Side-chain changes in a nanobody against a STAS/SEC14 domain-containing protein

A helical surface that mixes oily side chains with charged ones sets a binder two tasks: to cover the leucines and isoleucine, and to accommodate the nearby lysines, arginines and aspartate, which are costly to bury without partners. Here that surface belongs to a STAS/SEC14 domain-containing protein from Sphingomonadales, and the binder is a nanobody of 124 residues. All structures and outcomes below come from computation, and none from experiment.

The target sequence is: MEQLERTQEIRTDRAHSELHFTIGGFWTLETMRKFLDELAKAATPFIKARETFSALGDLRHFVPQDRETADAIRQSLLLAQTNGLTRFAVVSESSLVRMQYRRITSGLDVEFFDTPSDAEEWLRTARAP

The starting nanobody is: EVQLVESGGGLVQPGGSLRLSCAASGFDFEDYYMSWVRQAPGKGLEWIGRIDLLDDAEYNPSLKSLVTISRDNSKNTLYLQMNSLRAEDTATYYCAKVYWFTLNPGDISGMEYWGQGTTVTVSS

Computed backbone of the complex, before any changes:
């Protein structure tokens, strides 16, 4: 009864130039479109400042979505990349969610983690070119 | 709640110029891509162009030399400047609020909200 209830949360960490979100449950295309608009709105301070930013998605309660919903997510990520998204950390232990998100994130700088703390560490670790 | 109101249409002679306006309300206008679309009598919808958050615009290649899209975020207003108008430019012109996730600018399914349109007639 309580499983699959849709959940969402968005926060911005300006000190680290990070956009954090949590999503859970099952979504429709319509509900995902509204969330993606809200997520994009949270990124506009970075975009307007011509700053790059990174993102962390906490998907520990997320389930695989249908094809149209997954495509909307991919379109949003590709547009975010053109607008300054550099790294995307995905938190999920689910084989099915990771498999879907590997397809969604194909061609992007994305890594998968079991915990949010590992994801945050990766986003904040300096990298040699 | 979201409202888009187009204006500035009317009768214009061939070769003339016209600027259309789209007054927006009910959303944070400066945070969204916006598009112009038109529909000639008896025809389908034709995408004109889309403006991004940095005021850079992409245009339908067949119209690129004739149109310029701009906006004024302080007035929540989108503009379409049209030049060298021809009889075939007779149409109802609509502005549209675009879903953020829409990478392909001509994808009509990515346009969530539309205005009522303003009619442009190009005739002697």
């Amino acid at each position: 009864m309580e499983q699959l209830e849709r959940t969402q949360e968005i926060r911005t960490d300006r000190a680290h130039s990070e956009l954090h979100f949590t999503i859970g449950g099952f979504w429709t295309l319509e509900t995902m479109r509204k969330f993606l608009d809200e997520l994009a709105k949270a990124a506009t301070p970075f975009i307007k400042a011509r700053e790059t930013f990174s993102a962390l998605g906490d998907l520990r309660h997320f389930v695989p979505q249908d094809r149209e919903t997954a495509d909307a997510i991919r379109q949003s990520l590709l547009l975010a990349q053109t607008n300054g998204l550099t790294r995307f950390a995905v938190v999920s232990e689910s084989s099915l969610v990771r498999m879907q998100y590997r397809r969604i994130t194909s061609g992007l700088d994305v890594e998968f983690f079991d915990t949010p703390s590992d994801a945050e560490e990766w986003l904040r670790t300096a990298r040699a070119p | 709640e979201v409202q888009l109101v187009e204006s500035g249409g009317g009768l214009v002679q061939p070769g003339g110029s016209l600027r259309l306006s789209c007054a927006a309300s009910g959303f944070d206008f400066e945070d969204y891509y916006m598009s112009w679309v038109r529909q000639a009598p008896g025809k389908g919808l034709e995408w004109i162009g889309r403006i991004d958050l940095l005021d850079d615009a992409e245009y339908n290649p067949s119209l690129k030399s004739l149109v310029t899209i701009s906006r004024d975020n302080s007035k929540n207003t989108l503009y379409l400047q049209m030049n060298s108008l021809r009889a075939e430019d007779t149409a109802t012109y609509y502005c549209a609020k675009v879903y953020w996730f829409t990478l392909n600018p001509g994808d009509i399914s990515g346009m969530e909200y539309w205005g009522q349109g303003t009619t442009v007639t190009v005739s002697s």

Residues are numbered sequentially along each chain, not by an antibody scheme, and the binding loops are called CDR1, CDR2 and CDR3. Every change is made in the nanobody. Each design is built from and compared with the working design, the best one so far.

The first design changes aspartate 31 to tyrosine in CDR1 and leucine 54 to valine in CDR2. Asp31 rests against target Thr44 and forms a salt bridge with Lys48, while Leu54 only grazes target Ile47, Lys48 and Arg50. The thing to know about this pair is that it is predicted to weaken the interaction greatly. No reliable bound structure emerges, and this design alone cannot divide the blame.

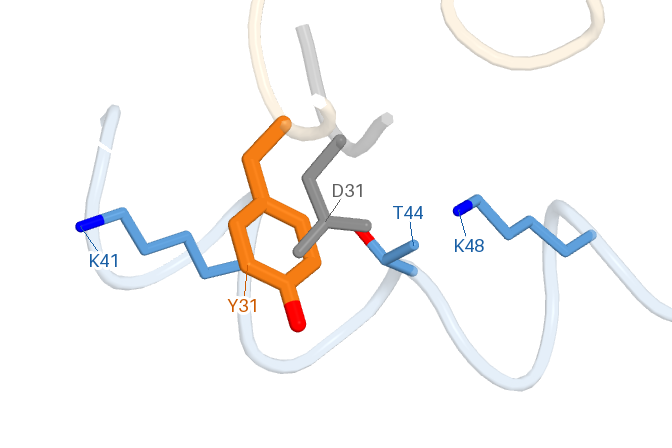
Aspartate 31 to tyrosine near target Lys41, Thr44 and Lys48, with the old side chain gray, the new one orange and target residues blue. These views use one predicted model apiece and draw its polar contacts as dashes; the description keeps to bonds found in a majority of the models.

In CDR3, the next change is phenylalanine 101 to tyrosine, where the ring lies against target Arg33, Leu36 and Ser76. Relative to the working design, predicted binding persists about unchanged. Tyr101 keeps those contacts and adds a hydrogen bond to Arg33, but binder Tyr99 loses its contact with that arginine. Gain and loss may cancel, and Phe101 stays.

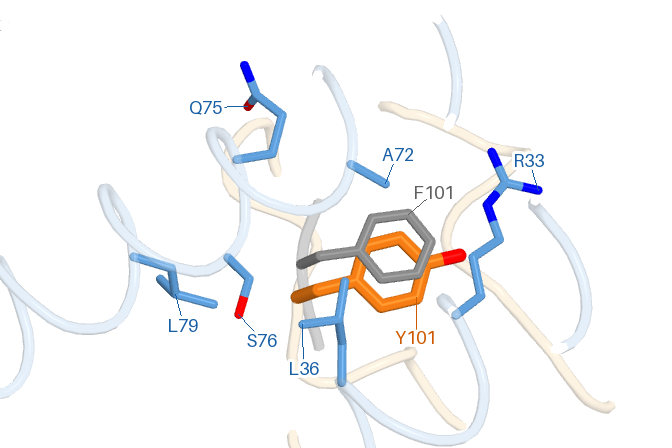
Phenylalanine 101 to tyrosine, with target Arg33, Leu36, Ser76 and their neighbors.

Aspartate 31 to tyrosine now comes alone, replacing the side chain that meets target Thr44 and Lys48. Once it is introduced, the nanobody becomes a weaker binder in the prediction. Its placement is uncertain, but losing the salt bridge is a likely cost. The drop is smaller than in the first design, suggesting that Val54 added harm there.

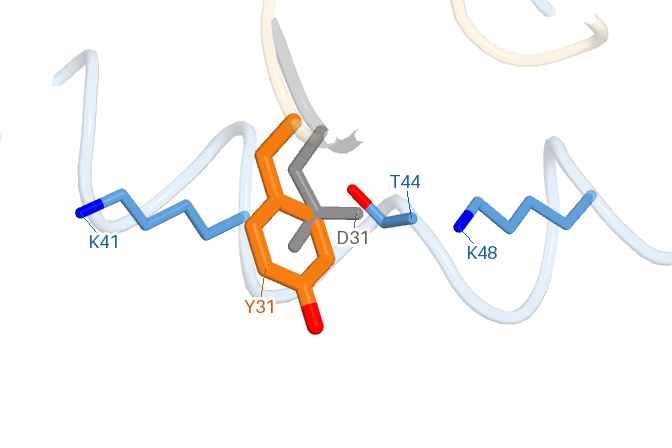
Aspartate 31 to tyrosine as a single change, beside target Lys41, Thr44 and Lys48.

Lysine 97 to isoleucine replaces a CDR3 residue that forms a salt bridge with target Asp37. This change is predicted to weaken the interaction. The new contacts cannot be assigned with confidence, but a hydrocarbon side chain has no charge to offer the aspartate, which probably matters.

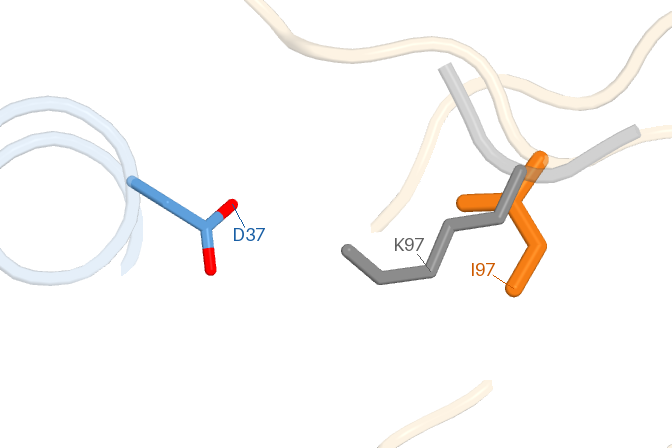
Lysine 97 to isoleucine, with target Asp37.

Leucine 53 to tyrosine alters a CDR2 residue that sits against target Ile47. Compared with the working design, modelled binding deteriorates sharply. There is no dependable structure to inspect, though a long ring with a polar tip may fit poorly where a compact aliphatic group meets the isoleucine.

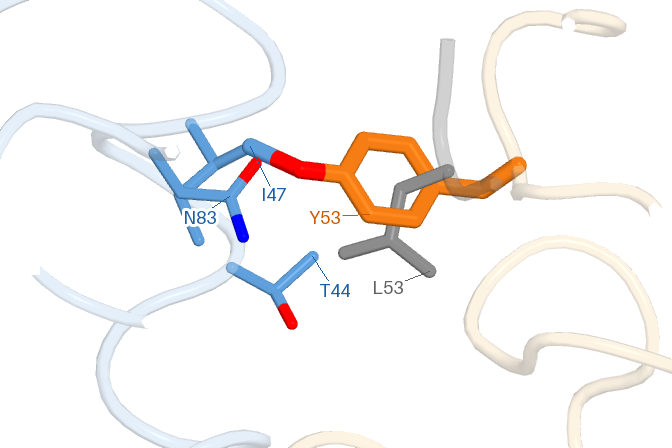
Leucine 53 to tyrosine, with target Thr44, Ile47 and Asn83.

Two CDR3 changes come together, asparagine 104 to serine and glutamate 112 to tyrosine. Asn104 brushes target Gln75, and Glu112 lies near target Asp37, another negative charge. With both introduced, the nanobody is expected to be a weaker binder. Its bound position is unresolved, and whatever relief comes from removing the like charge is apparently outweighed.

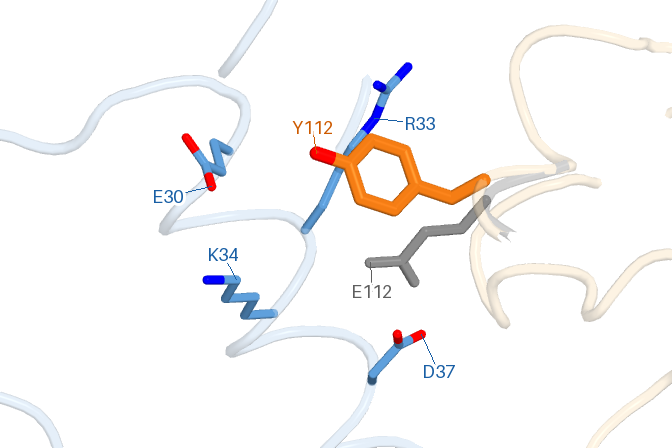
Glutamate 112 to tyrosine, with target Glu30, Arg33, Lys34 and Asp37.

Glutamate 112 to aspartate keeps the negative charge that lies near target Asp37 but shortens the side chain by one carbon. The thing to know here is that the computed interaction weakens. No trustworthy arrangement is obtained, and the known contacts do not explain the preference for glutamate.

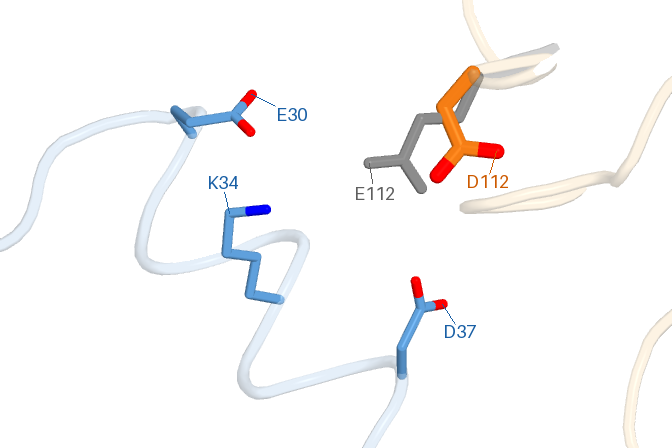
Glutamate 112 to aspartate, laid onto the earlier design's pose, with target Glu30, Lys34 and Asp37.

The working design is still the starting sequence when leucine 103 to tyrosine is tried. This CDR3 leucine lies against target Leu78 and Leu79. Relative to the working design, predicted binding improves. Tyr103 keeps both leucine contacts and also reaches target Gln75, so the broad ring probably covers more of the helix. Elsewhere, binder Tyr32 gains a hydrogen bond to target Asp37, while binder Asp28 loses its packing against target Lys41 but keeps their salt bridge. Tyr103 is carried forward.

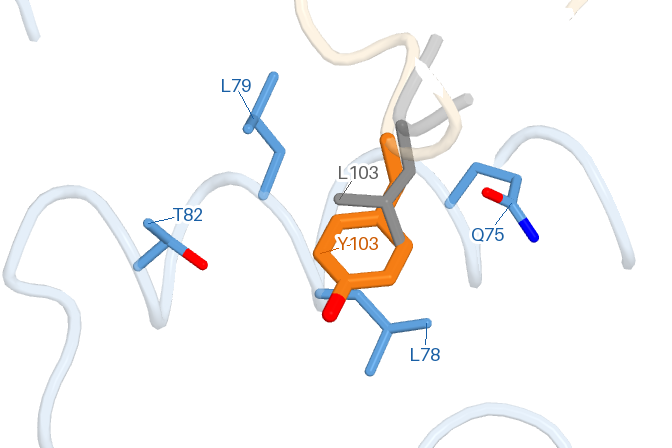
Leucine 103 to tyrosine, with target Gln75, Leu78, Leu79 and Thr82.

Tyrosine 103 to glutamine exchanges the ring on target Gln75, Leu78 and Leu79 for a flexible amide. Once it is introduced, the nanobody becomes a far weaker binder in the calculation. The complex cannot be placed reliably, but a polar amide is plausibly a poor cover for two leucines.

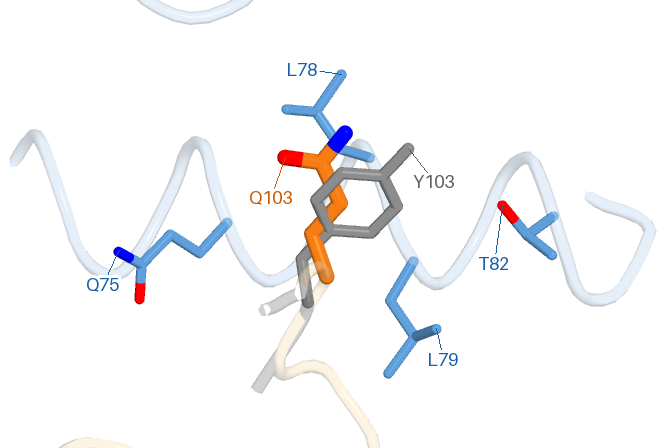
Tyrosine 103 to glutamine, with target Gln75, Leu78, Leu79 and Thr82.

Another design combines tyrosine 33 to phenylalanine with tyrosine 103 to alanine. Tyr33, in CDR1, contacts target Leu79 and hydrogen-bonds to Asn83, while Tyr103 covers target Gln75, Leu78 and Leu79. Together the changes are predicted to weaken the interaction. Phe33 only skims its former partners, Ala103 meets the leucines but not Gln75, and binder Trp100 loses its packing against target Asp37. The missing hydroxyl at 33 and the missing ring at 103 could each contribute.

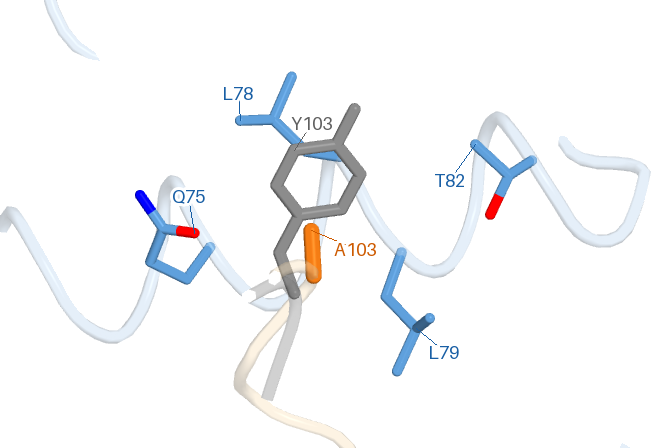
Tyrosine 103 to alanine, with target Gln75, Leu78, Leu79 and Thr82.

Glutamate 30 to arginine is paired with phenylalanine 101 to arginine. Binder Glu30 forms a salt bridge with target Lys48. In the current working design, Phe101 lies among target Ala40, Ser76, Leu79 and Ala80, with a backbone-to-backbone hydrogen bond to Ser76. Against that design, computed binding deteriorates severely. No convincing structure results. Placing a positive charge near a lysine and putting another in a largely nonpolar site are both plausible costs, which this pair cannot separate.

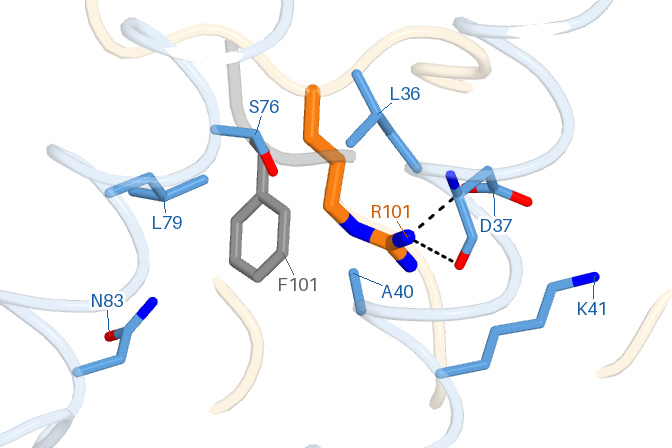
Phenylalanine 101 to arginine, with target residues including Leu36, Ala40, Ser76 and Leu79.

Phenylalanine 101 to leucine keeps a hydrophobic residue at the position facing target Ala40, Ser76, Leu79 and Ala80. With leucine in place, the nanobody is predicted to become a weaker binder. Its contacts are uncertain, but since tyrosine was tolerated earlier, this position seems to favor the size or flatness of an aromatic ring.

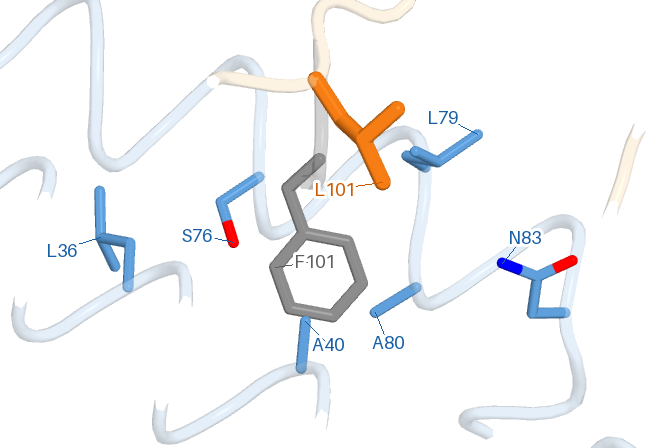
Phenylalanine 101 to leucine, with target residues including Ala40, Ser76, Leu79 and Ala80.

Leucine 54 to tryptophan enlarges a residue that now leans on target Arg50. The thing to know about this change is that it leaves the predicted interaction much as it was. Trp54 reaches both Ile47 and Arg50 of the target. Meanwhile binder Tyr33 loses its packing against target Leu79, and binder Tyr99 trades target Arg33 for Asp37. These shifts may offset one another, and Leu54 stays.

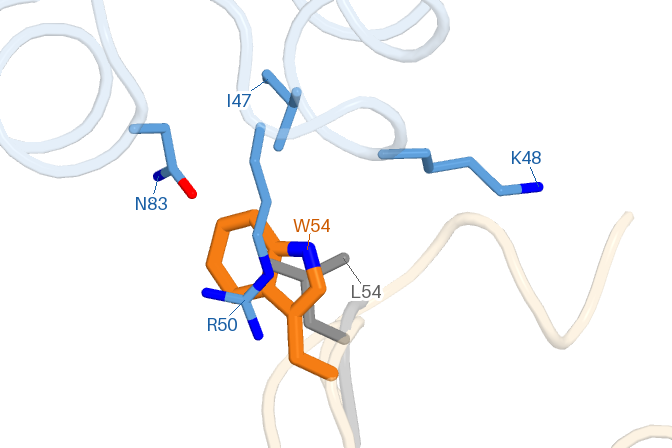
Leucine 54 to tryptophan, with target Ile47, Lys48, Arg50 and Asn83.

Aspartate 28 to glutamate lengthens the CDR1 acid that pairs with target Lys41. Relative to the working design, modelled binding holds roughly steady. The salt bridge survives, although binder Tyr32 and Tyr99 lose packing against target Asp37 and Arg33, respectively. Either acid appears able to reach the lysine, and Asp28 is kept.

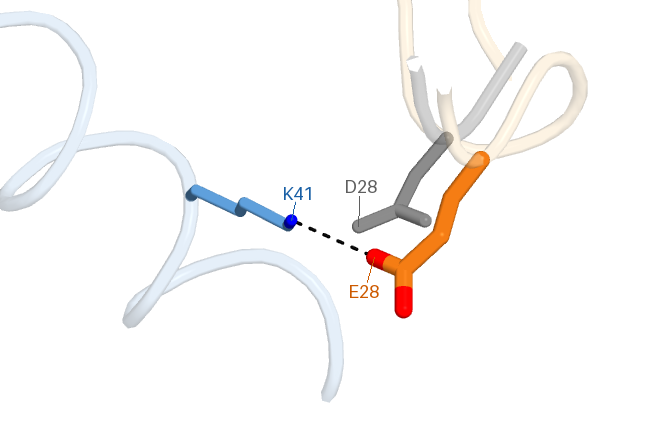
Aspartate 28 to glutamate, with target Lys41.

Leucine 54 to methionine puts an unbranched chain at the contact with target Arg50. Once it is introduced, the nanobody is predicted to bind neither much more tightly nor much more weakly. Met54 touches target Lys48 as well as Arg50, but contact with such flexible side chains may be worth little. The change is not carried forward.

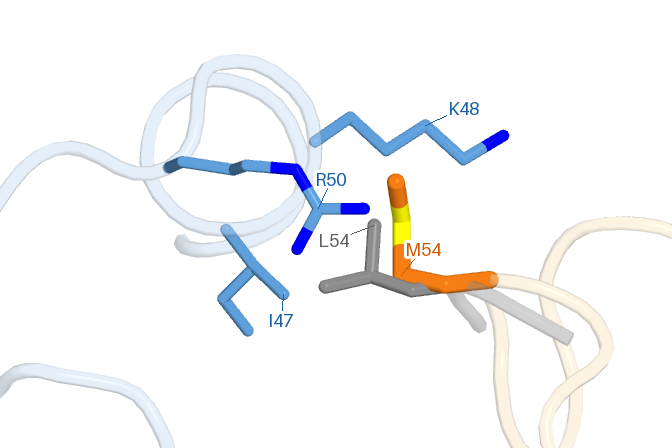
Leucine 54 to methionine, with target Ile47, Lys48 and Arg50.

Leucine 53 to isoleucine comes with asparagine 104 to aspartate. Leu53 currently meets target Thr44 and Ile47, and Asn104 makes only glancing contact with target Gln75. This pair is predicted to strengthen the interaction. Ile53 keeps both contacts and adds target Lys48, while Asp104 remains at the fringe of Gln75. Binder Tyr32 loses its hydrogen bond and packing with target Asp37, and binder Leu54 slips off target Arg50. The branching of isoleucine may fit the helix better, but the new charge could also contribute. Both changes enter the working design.

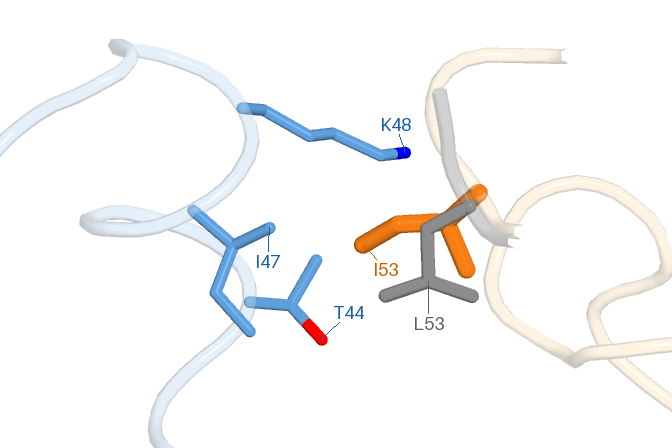
Leucine 53 to isoleucine, with target Thr44, Ile47 and Lys48.

Aspartate 55 to glycine removes a CDR2 side chain that has no consistent contact with the target. Relative to the working design, computed binding improves. Gly55 has no lasting contact either, but binder Leu54 regains target Arg50, and binder Trp100 gains target Leu79 while leaving Lys41. Binder Phe101 loses its packing against target Ser76, and binder Glu112 is no longer close to target Asp37. The effect is probably indirect, perhaps because glycine lets the loop settle differently. Gly55 is carried forward.

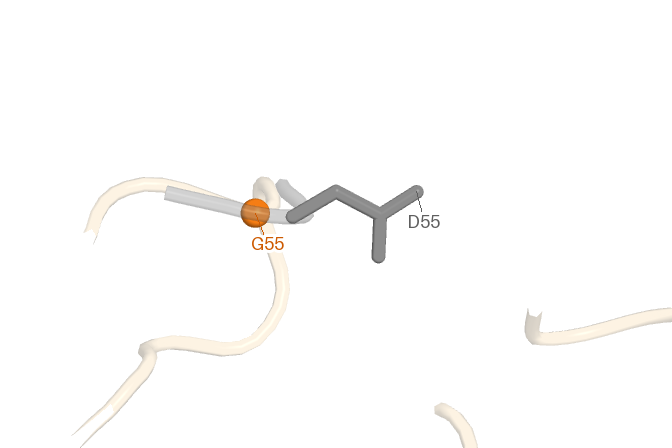
Aspartate 55 to glycine, with no target residue close enough to be drawn.

Aspartate 31 to serine is combined with threonine 102 to isoleucine. Asp31 now rests against target Lys41 and Thr44 and pairs with Lys48, while Thr102 in CDR3 lightly touches target Leu79. Once both are introduced, the nanobody is expected to be a far weaker binder. Ser31 retains only Lys41, and Ile102 just grazes target Gln75 and Leu79. Binder Leu54 and Trp100 lose target Arg50 and Leu79, respectively, though binder Tyr99 regains target Arg33 and binder Phe101 regains packing and a backbone hydrogen bond with target Ser76. The lost salt bridge is a likely cause, consistent with the result for tyrosine at 31, but Ile102 may share the blame. Neither change is kept.

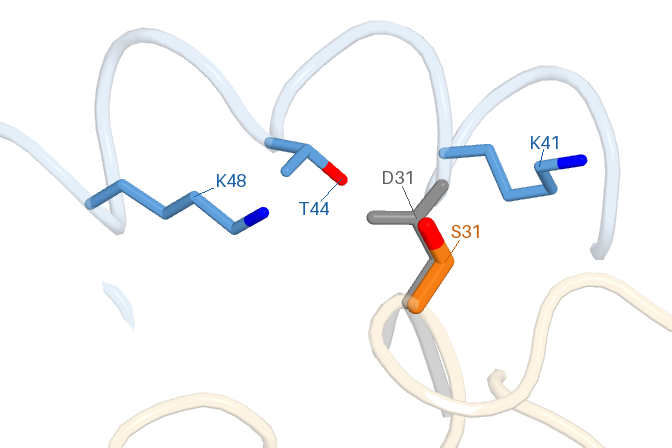
Aspartate 31 to serine, with target Lys41, Thr44 and Lys48.

The best design overall carries leucine 53 to isoleucine, aspartate 55 to glycine, leucine 103 to tyrosine and asparagine 104 to aspartate. Its predicted binding is far better than that of the start, and its interface is modelled with moderate confidence.

Its sequence is: EVQLVESGGGLVQPGGSLRLSCAASGFDFEDYYMSWVRQAPGKGLEWIGRIDILGDAEYNPSLKSLVTISRDNSKNTLYLQMNSLRAEDTATYYCAKVYWFTYDPGDISGMEYWGQGTTVTVSS

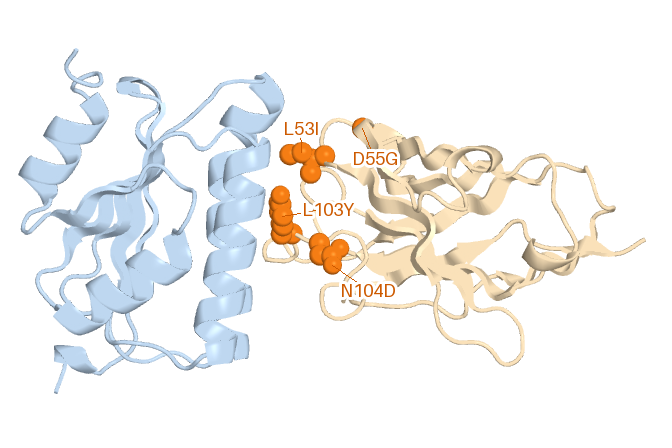
The whole final complex, with the target pale blue, the binder pale orange and the side chains that differ from the start as orange spheres.

Against this target, the predictions favor acids in CDR1 facing the lysines: binder Asp28, or a glutamate there, for target Lys41, and binder Glu30 and Asp31 for target Lys48. They also favor aromatic rings across the helices. Binder Trp100, never varied, spans target Asp37, Ala40, Thr44, Ile47 and Leu79. Position 101 suits phenylalanine or tyrosine, and Tyr103 covers target Gln75, Leu78 and Leu79, while binder Tyr33 adds a hydrogen bond to target Asn83. In CDR2, the preference is for a branched aliphatic residue at 53, against target Ile47, and glycine at 55, with leucine, methionine or tryptophan all tolerated at 54.

The predictions argue against giving up the acid at 31, and against tyrosine at 53, leucine at 101 and glutamine at 103. They also counsel care with binder Lys97 and Glu112, where single changes lower predicted binding in the starting design even though neither is among the final contacts.